Reading a nanobody interface on a DUF7668 domain

The starting design is a nanobody (VHH) modelled against a DUF7668 domain-containing protein from an unclassified Pseudoxanthomonas. All structures and binding effects described here are computed, and none has been measured.

Target: MTQPDDIVPVQRNEDREQVVPSAWRPTIAAIVAAFRDGDFALERGIADVSLRASIDGAWLSDNVAAYGGTLDTLPPETWWTSVYVWMGEWWEVLVDLFTVEEGRSDLVLFLRVRERASKYEFEVTSLHVP

Starting nanobody: QVQLQESGGGLVQAGSSLRLACAATGSISDVNQYGWYRQAPGKQRGMVAIIQSDGGADYADSVKGRFTISRDNAKNTVYLQMNSLKPEDTATYYCHALGIRRVDGRLRLGLYWGQGTQVTVSS

Modelled complex:
Amino acid sequence: MTQPDDIVPVQRNEDREQVVPSAWRPTIAAIVAAFRDGDFALERGIADVSLRASIDGAWLSDNVAAYGGTLDTLPPETWWTSVYVWMGEWWEVLVDLFTVEEGRSDLVLFLRVRERASKYEFEVTSLHVP
Amino acid sequence: QVQLQESGGGLVQAGSSLRLACAATGSISDVNQYGWYRQAPGKQRGMVAIIQSDGGADYADSVKGRFTISRDNAKNTVYLQMNSLKPEDTATYYCHALGIRRVDGRLRLGLYWGQGTQVTVSS
Repeated sequence: MTQPDDIVPVQRNEDREQVVPSAWRPTIAAIVAAFRDGDFALERGIADVSLRASIDGAWLSDNVAAYGGTLDTLPPETWWTSVYVWMGEWWEVLVDLFTVEEGRSDLVLFLRVRERASKYEFEVTSLHVP
Repeated sequence: QVQLQESGGGLVQAGSSLRLACAATGSISDVNQYGWYRQAPGKQRGMVAIIQSDGGADYADSVKGRFTISRDNAKNTVYLQMNSLKPEDTATYYCHALGIRRVDGRLRLGLYWGQGTQVTVSS
């Protein structure tokens, strides 16, 4: 198991899940921090991050409320269990979320990451118990 | 485990339509999304279309407006309707499924492929 402080490269492995790359972790943490602060629509903006066109902040907020808990910021421990995989034109990323009440929760943040013009674009696609 | 079986491929002339089907069996409740990929001789396998459990669909730019992915949950079958076929669409088409489950507190992804069905589009 890769330790949280190791450098984890981006790879295009379509055969199995791998540990989330180090380069993406600050952006993903910023998304979860925004959600923890109640900004599920990401209205304050995070560079290179958007919601999938078919979802909105209210839908994401409702999913958390239906689960029943208080989202916490992402601790380093999430990187031990969160995974990604290459899907041919993007990476699917699954990030274990934490609540104040439980620690690691059953909730997972779903993202698609695309490489565009030598940088990464992040699309939030869902937040739910898989 | 998930088993995927494609059907509906064939030889057609440019401008024709075909409908591919992918029947899914096994642990299909774990499947988060289905997709169609294709591989032409000498090329890497590429994404054609993906459909998520909520019905949301994504397409490669080269097929947008011509191809439609859909699913029939009652039959556990995913379809690819291919209209206005071009010789460039000639490839082996593969059904793909992404399953998600948790084992001992860890996320495990299941990556499942069919054996493929040939589509040949003559000019």

Numbering runs sequentially along each chain, with no antibody scheme. The nanobody's CDR3 lies across the target's strand residues Val83, Val85, Leu94 and Val108 and reaches its Asp15–Glu17 loop. Framework Tyr37 meets target Met87, while CDR2 sits by target Trp90, Arg52 and Arg112. Each step mutates the reference, the best design so far. Residues belong to the binder unless assigned to the target.

1. Gly56 in CDR2 has no steady partner. In CDR3, Ile100 touches target Leu94, Phe110 and Pro130, and Leu107 touches target Val83, Leu94 and Val108. What do G56Y, I100V and L107I do? Prediction: The variant outperforms the start in silico and becomes the reference. Tyr56 rests against target Arg52 and Ser54, Ile107 adds target Asp96, and Val100 gives up target Phe110. The added surface contact may explain the gain, though no mutation is isolated.

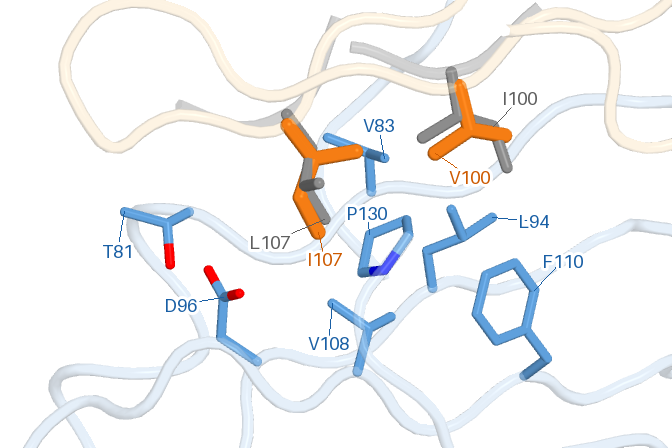
L107I and I100V near target Val83, Leu94, Asp96 and Pro130, with old side chains gray, new ones orange and target residues blue. Each close-up shows one of several predicted models, with close polar atoms joined by dashes; only those that persist from model to model count as bonds in the text.

2. Val100 contacts target Leu94 and Pro130. Leu109 covers target Val83, Val85, Leu94 and Glu17, bonding to the last through its backbone. How do V100Y and L109Y fare? Prediction: They are predicted to weaken binding greatly. Both tyrosines keep the old partners and Tyr100 adds target Phe110, but Asp54 loses its salt bridge to target Arg52. The local contacts do not explain so large a drop.

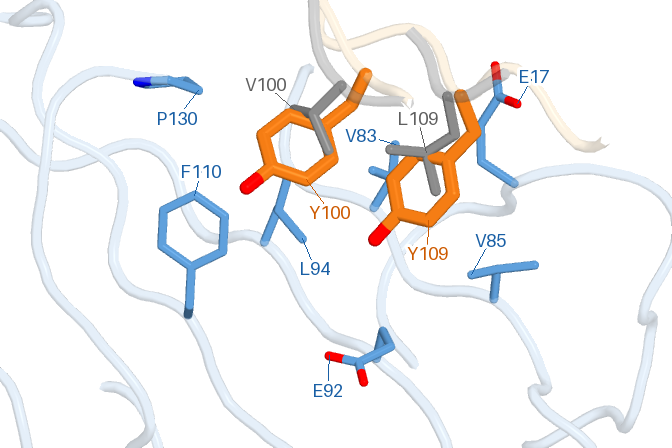
L109Y and V100Y near target Val83, Val85, Leu94 and Phe110.

3. Tyr56 lies against target Arg52 and Ser54, Arg102 pairs with target Asp96 near target Arg104, and Leu109 covers the target's valines. What follows from Y56N, R102Y and L109Q? Prediction: The variant underperforms badly in silico and has no reliable placement on the target. Giving up a ring, a salt bridge and a hydrophobic side chain together may remove too much support.

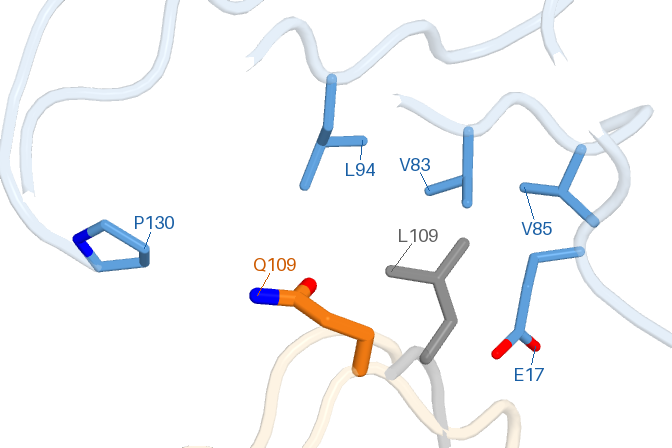
L109Q, laid onto the earlier design's pose, near target Glu17, Val83, Val85 and Leu94.

4. Asp54 forms a salt bridge with target Arg52, and Leu111 contacts target Asp15, Arg16 and Val85. What is the effect of D54L and L111D? Prediction: Modelled binding is much weaker. Leu54 meets target Trp59 and His128 instead, Asp111 only grazes target Glu14, and Tyr37 leaves target Met87. A carboxylate probably suits the acidic loop and neighbouring valine poorly, although the lost salt bridge could also matter.

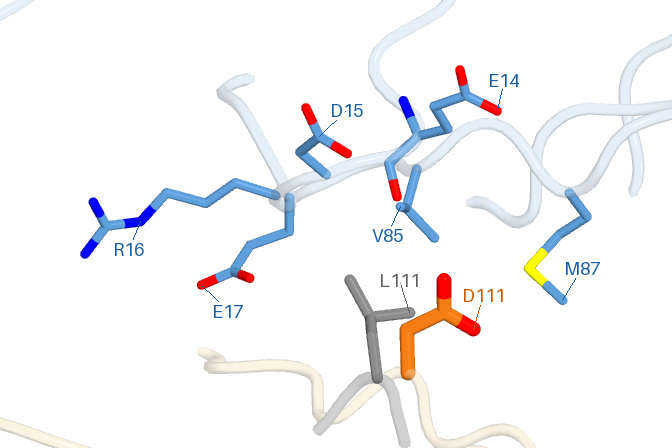
L111D near target Glu14, Asp15, Arg16 and Val85.

5. Val100, Ile107 and Leu109 all touch target Leu94, and the latter two also reach target Val83. What happens with V100Y, I107H and L109R? Prediction: This combination falls far below the reference in silico. The pose shifts and Tyr37 loses target Met87. His107 hydrogen-bonds to target Asp96 and Arg109 to the backbone of target Glu14, but they let go of target Val108 and Val83, respectively. Polar bonds seem a poor trade for nonpolar cover here.

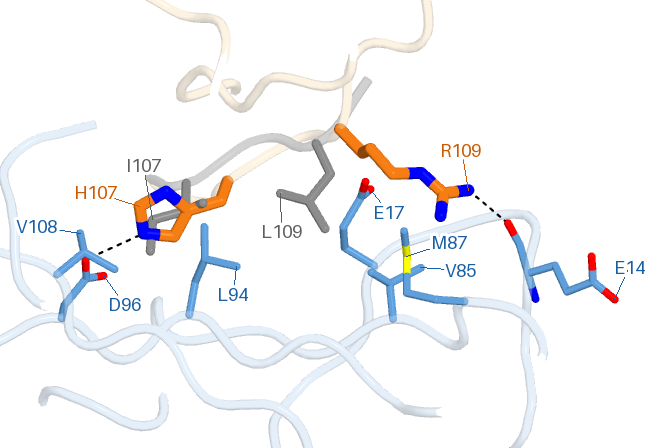
I107H and L109R near target Glu14, Val85, Leu94 and Asp96.

6. Asn32 in CDR1 brushes target Glu92, Phe110 and His128. Leu98 contacts target Met87 and Glu92, and Leu111 lies between the target's acidic loop and its Val85. How do N32A, L98Q and L111E compare? Prediction: They are predicted to weaken binding severely, and the complex cannot be placed with confidence. Making both leucines polar is a plausible cause, with Glu111 also bringing negative charge toward that loop.

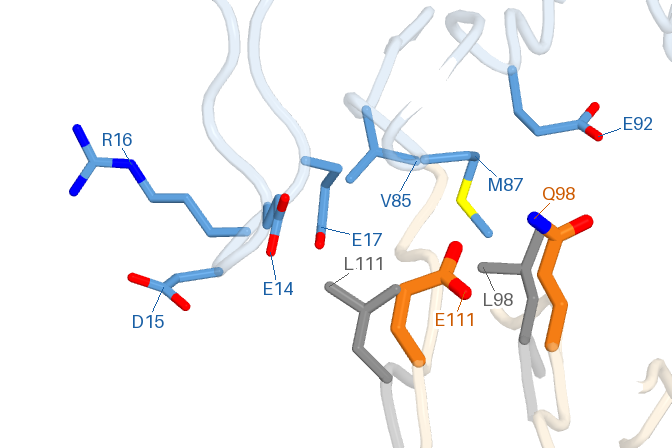
L111E and L98Q near target Asp15, Val85, Met87 and Glu92.

7. Gln52 hydrogen-bonds to target Arg52 and touches target Arg112. Asp58 contacts target Trp90 and pairs with that same Arg112. What comes of Q52E and D58T? Prediction: The pair is predicted to strengthen binding, and this variant becomes the reference. Glu52 forms salt bridges with both target arginines, while Thr58 keeps target Trp90 and hydrogen-bonds to target Arg112. Although Asp54 loses its salt bridge, the negative charge now appears better placed. Neither mutation is tested alone.

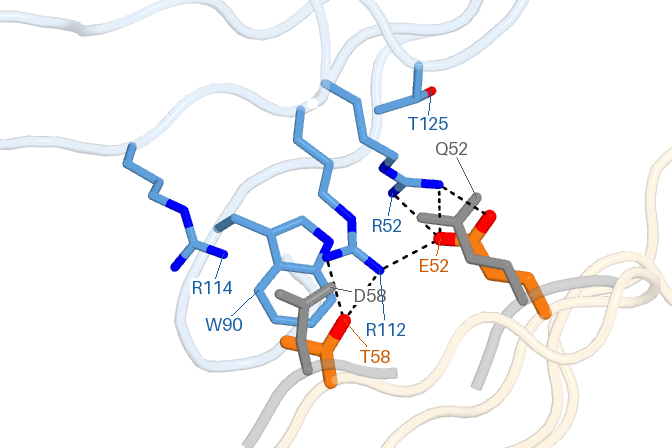
D58T and Q52E near target Arg52, Trp90 and Arg112.

8. Glu52 bridges the target's arginines, Thr58 meets target Trp90 and Arg112, and Ile107 covers target Val83, Leu94, Asp96 and Val108. Where do E52T, T58W and I107N lead? Prediction: The variant underperforms in silico. Thr52 hardly reaches the arginines, and Trp58 touches target Glu89 and Trp90 without the hydrogen bond. Asn107 bonds to target Asp96 but abandons both valines. Lost charge pairing and lost nonpolar contact may both contribute.

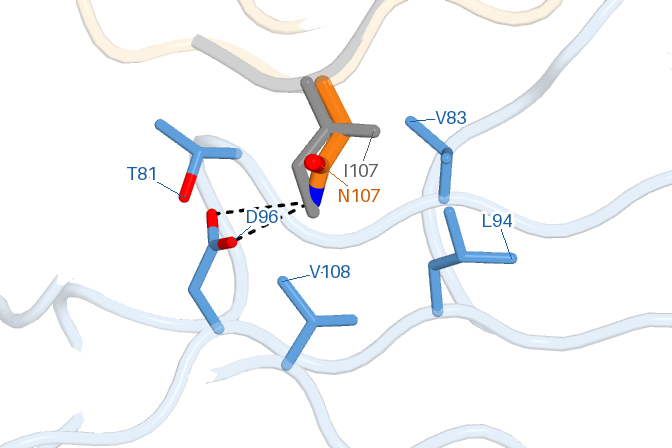
I107N near target Val83, Leu94, Asp96 and Val108.

9. Glu52 pairs with target Arg52 and Arg112, while Leu109 spans target Glu17, Val83, Val85 and Leu94. What do E52I and L109R change? Prediction: Computed binding weakens sharply. Ile52 only skims the arginines, Arg109 retains just target Glu17, and Ile107 slips off target Val83. New salt bridges from Asp54 and Arg102 apparently cannot offset disruption of both the charged and the hydrophobic patch.

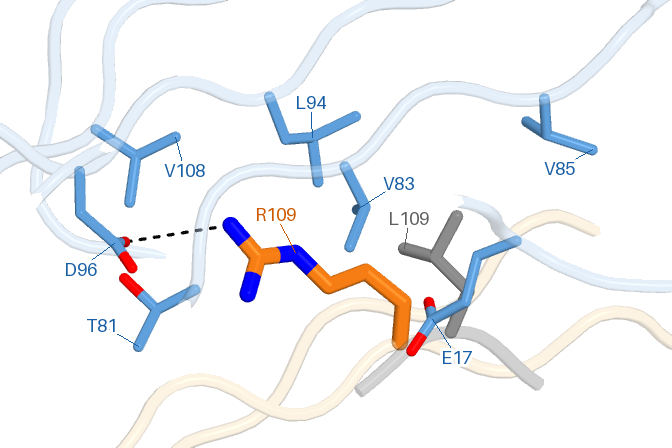
L109R near target Glu17, Val83, Val85 and Leu94.

10. Glu52 and Tyr56 both meet target Arg52, and Leu109 shields the target's nonpolar strands. How does the design respond to E52D, Y56D and L109S? Prediction: These mutations are predicted to weaken binding. Both aspartates pair with target Arg52, but the shorter Asp52 misses target Arg112. Ser109 adds a hydrogen bond to target Glu17 while leaving the strands. Reach and nonpolar cover seem to matter more than extra polar bonds.

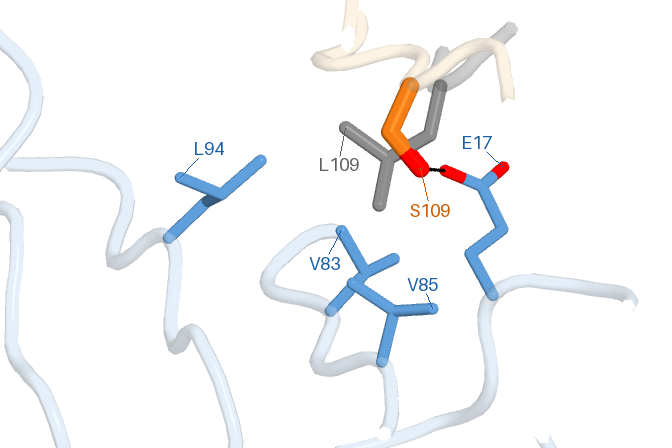
L109S near target Glu17, Val83, Val85 and Leu94.

11. Tyr56 touches target Arg52 and Ser54, and Arg106 in CDR3 hydrogen-bonds to the backbone of target Trp80. What about Y56H with R106L? Prediction: Modelled binding is essentially unchanged, and the reference stays. His56 still lies against target Arg52, and Leu106 finds target Thr81. Both positions may have some latitude, unless opposing effects cancel.

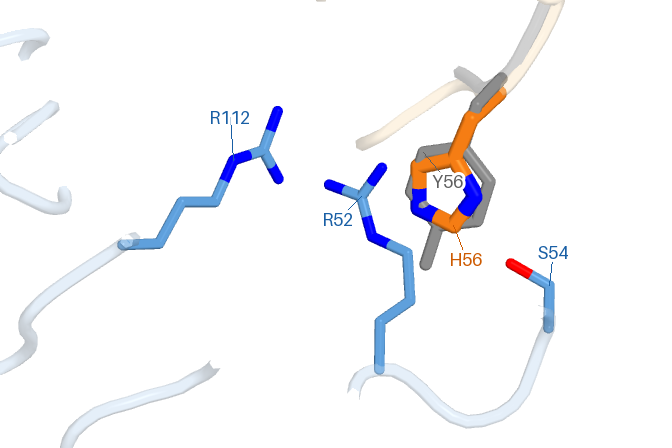
Y56H near target Arg52, Ser54 and Arg112.

12. Tyr56 sits by target Arg52, Leu98 touches target Met87, and Leu111 touches target Asp15, Arg16 and Val85. What results from Y56H, L98E and L111F? Prediction: The reference outperforms this variant in silico. His56 hydrogen-bonds to target Arg52 and Phe111 keeps the leucine's partners, but Glu98 sits near the like-charged target Glu92, and Tyr37 loses target Met87. Repulsion is a reasonable suspect, though the bulkier Phe111 may contribute.

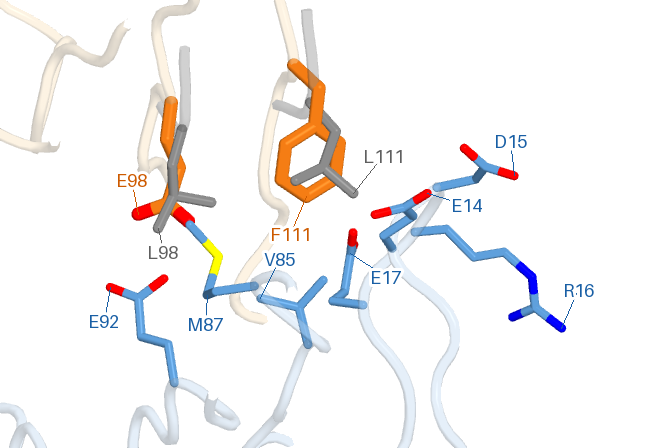
L111F and L98E near target Arg16, Val85, Met87 and Glu92.

13. Ile50 in CDR2 contacts target Trp90, Ile107 covers the strands around target Leu94, and Leu111 reaches target Val85 and the acidic loop. How do I50L, I107P and L111F perform? Prediction: A large loss of binding is predicted. Leu50 adds target Met87 and Phe111 keeps the existing contacts, but Pro107 holds only target Asp96. Proline may cover the strands poorly or constrain CDR3, though its share of the loss is unknown.

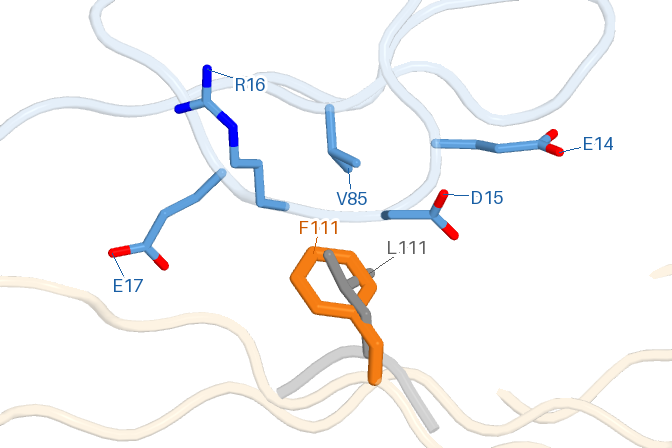
L111F near target Asp15, Arg16 and Val85.

14. Gln33 in CDR1 hydrogen-bonds to target Glu92, while Val103 in CDR3 has no lasting partner. What do Q33K and V103I bring? Prediction: The variant roughly matches the reference in silico and does not replace it. Lys33 forms a salt bridge with target Glu92, and Ile103 still makes no steady contact. The charge pair may be worth little more than the hydrogen bond it replaces.

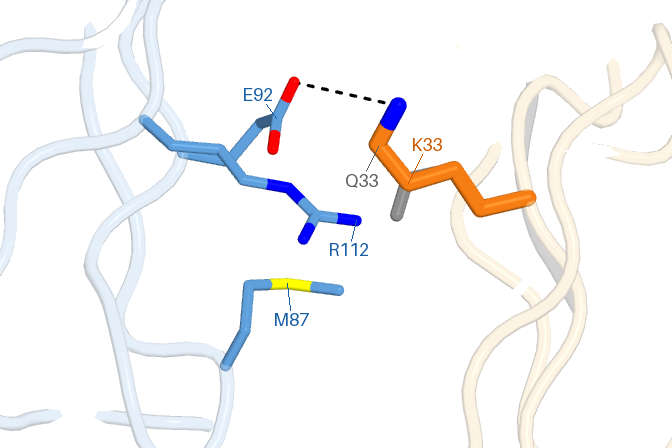
Q33K near target Met87, Glu92 and Arg112.

15. Leu98 touches target Met87, while Leu109 and Leu111 flank target Val85 and meet the acidic loop. What is the outcome of L98P, L109I and L111I? Prediction: The design underperforms by a wide margin in silico. Pro98 and Ile109 keep their partners, but Ile111 loses target Arg16 and Val85. Proline and branching near the backbone may distort CDR3, which suggests that hydrophobicity alone is insufficient.

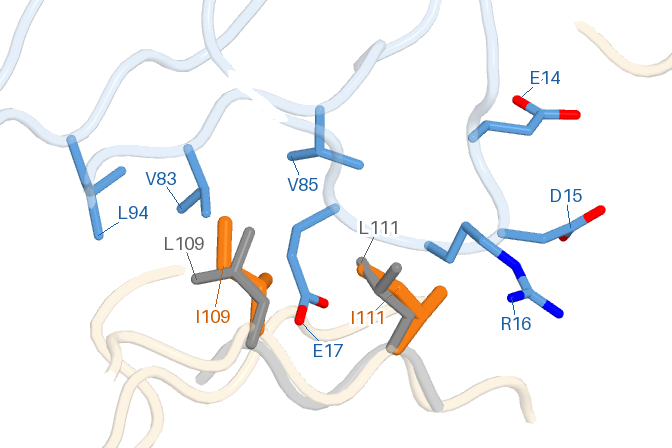
L109I and L111I near target Asp15, Arg16, Val83 and Val85.

16. Arg102 pairs with target Asp96 and bonds to the backbone of target Asp106. Ile107 contacts target Val83, Leu94, Asp96 and Val108. How do R102K and I107P turn out? Prediction: Binding is predicted to weaken. Lys102 keeps the salt bridge and adds contacts, while Pro107 trades target Val83 for Thr81. In CDR2, Tyr56 loses target Arg52 and Thr58 its hydrogen bond. As in step 13, proline may fit the strands less well than isoleucine.

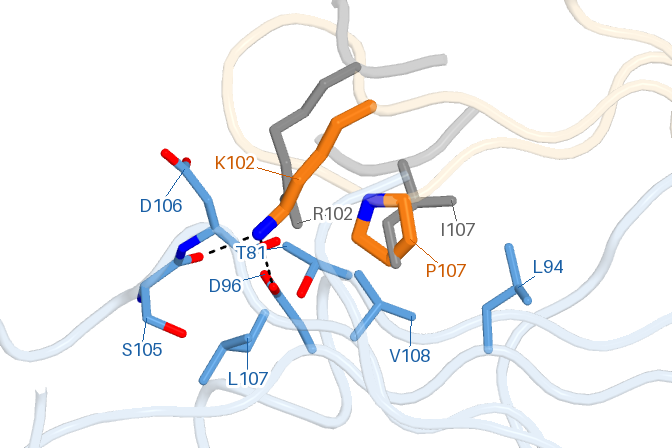
I107P and R102K near target Thr81, Leu94, Asp96 and Asp106.

17. Thr58 touches target Trp90 and hydrogen-bonds to target Arg112, while the backbone of Gly105 bonds to target Arg104. What do T58F and G105S do? Prediction: They underperform the reference in silico. Phe58 touches both partners but cannot form that side-chain bond. Ser105 scarcely meets target Arg104, and Arg106 loses target Trp80. The lost hydrogen bonds may be responsible, perhaps partly because the CDR3 turn prefers glycine's flexibility.

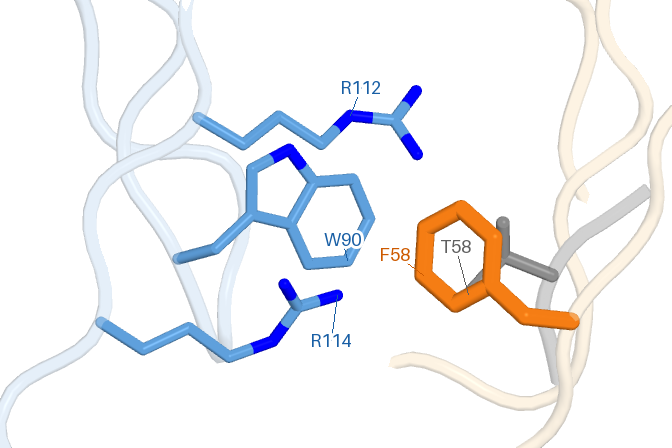
T58F near target Trp90, Arg112 and Arg114.

The best design overall comes from step 7 and carries Q52E, G56Y, D58T, I100V and L107I. It far outperforms the start in silico, and its interface is predicted with confidence.

Final nanobody: QVQLQESGGGLVQAGSSLRLACAATGSISDVNQYGWYRQAPGKQRGMVAIIESDGYATYADSVKGRFTISRDNAKNTVYLQMNSLKPEDTATYYCHALGVRRVDGRIRLGLYWGQGTQVTVSS

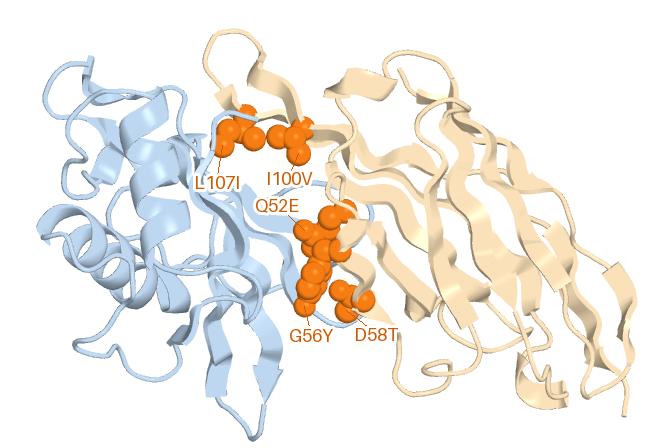
The whole final complex, with the target pale blue, the binder pale orange and side chains that differ from the start as orange spheres.

The predictions favor aliphatic CDR3 side chains over the target's Val83, Val85, Leu94 and Val108: Val100, Ile107, Leu109 and Leu111. Leu98 and Tyr37 hold target Met87, and Arg102 pairs with target Asp96. In CDR2, they favor a glutamate at 52, long enough to reach target Arg52 and Arg112, a ring at 56, and a small hydrogen-bonding residue at 58 beside target Trp90. Binder positions 33, 103 and 106 appear more tolerant.

The predictions disfavor polar or charged replacements at binder positions 107, 109 and 111, an acid at 98 near target Glu92, proline at 98 or 107, and bulky aromatics at 58, 100, 109 or 111. Since every step combines mutations, these preferences are inferred from patterns, and no single position's effect is established.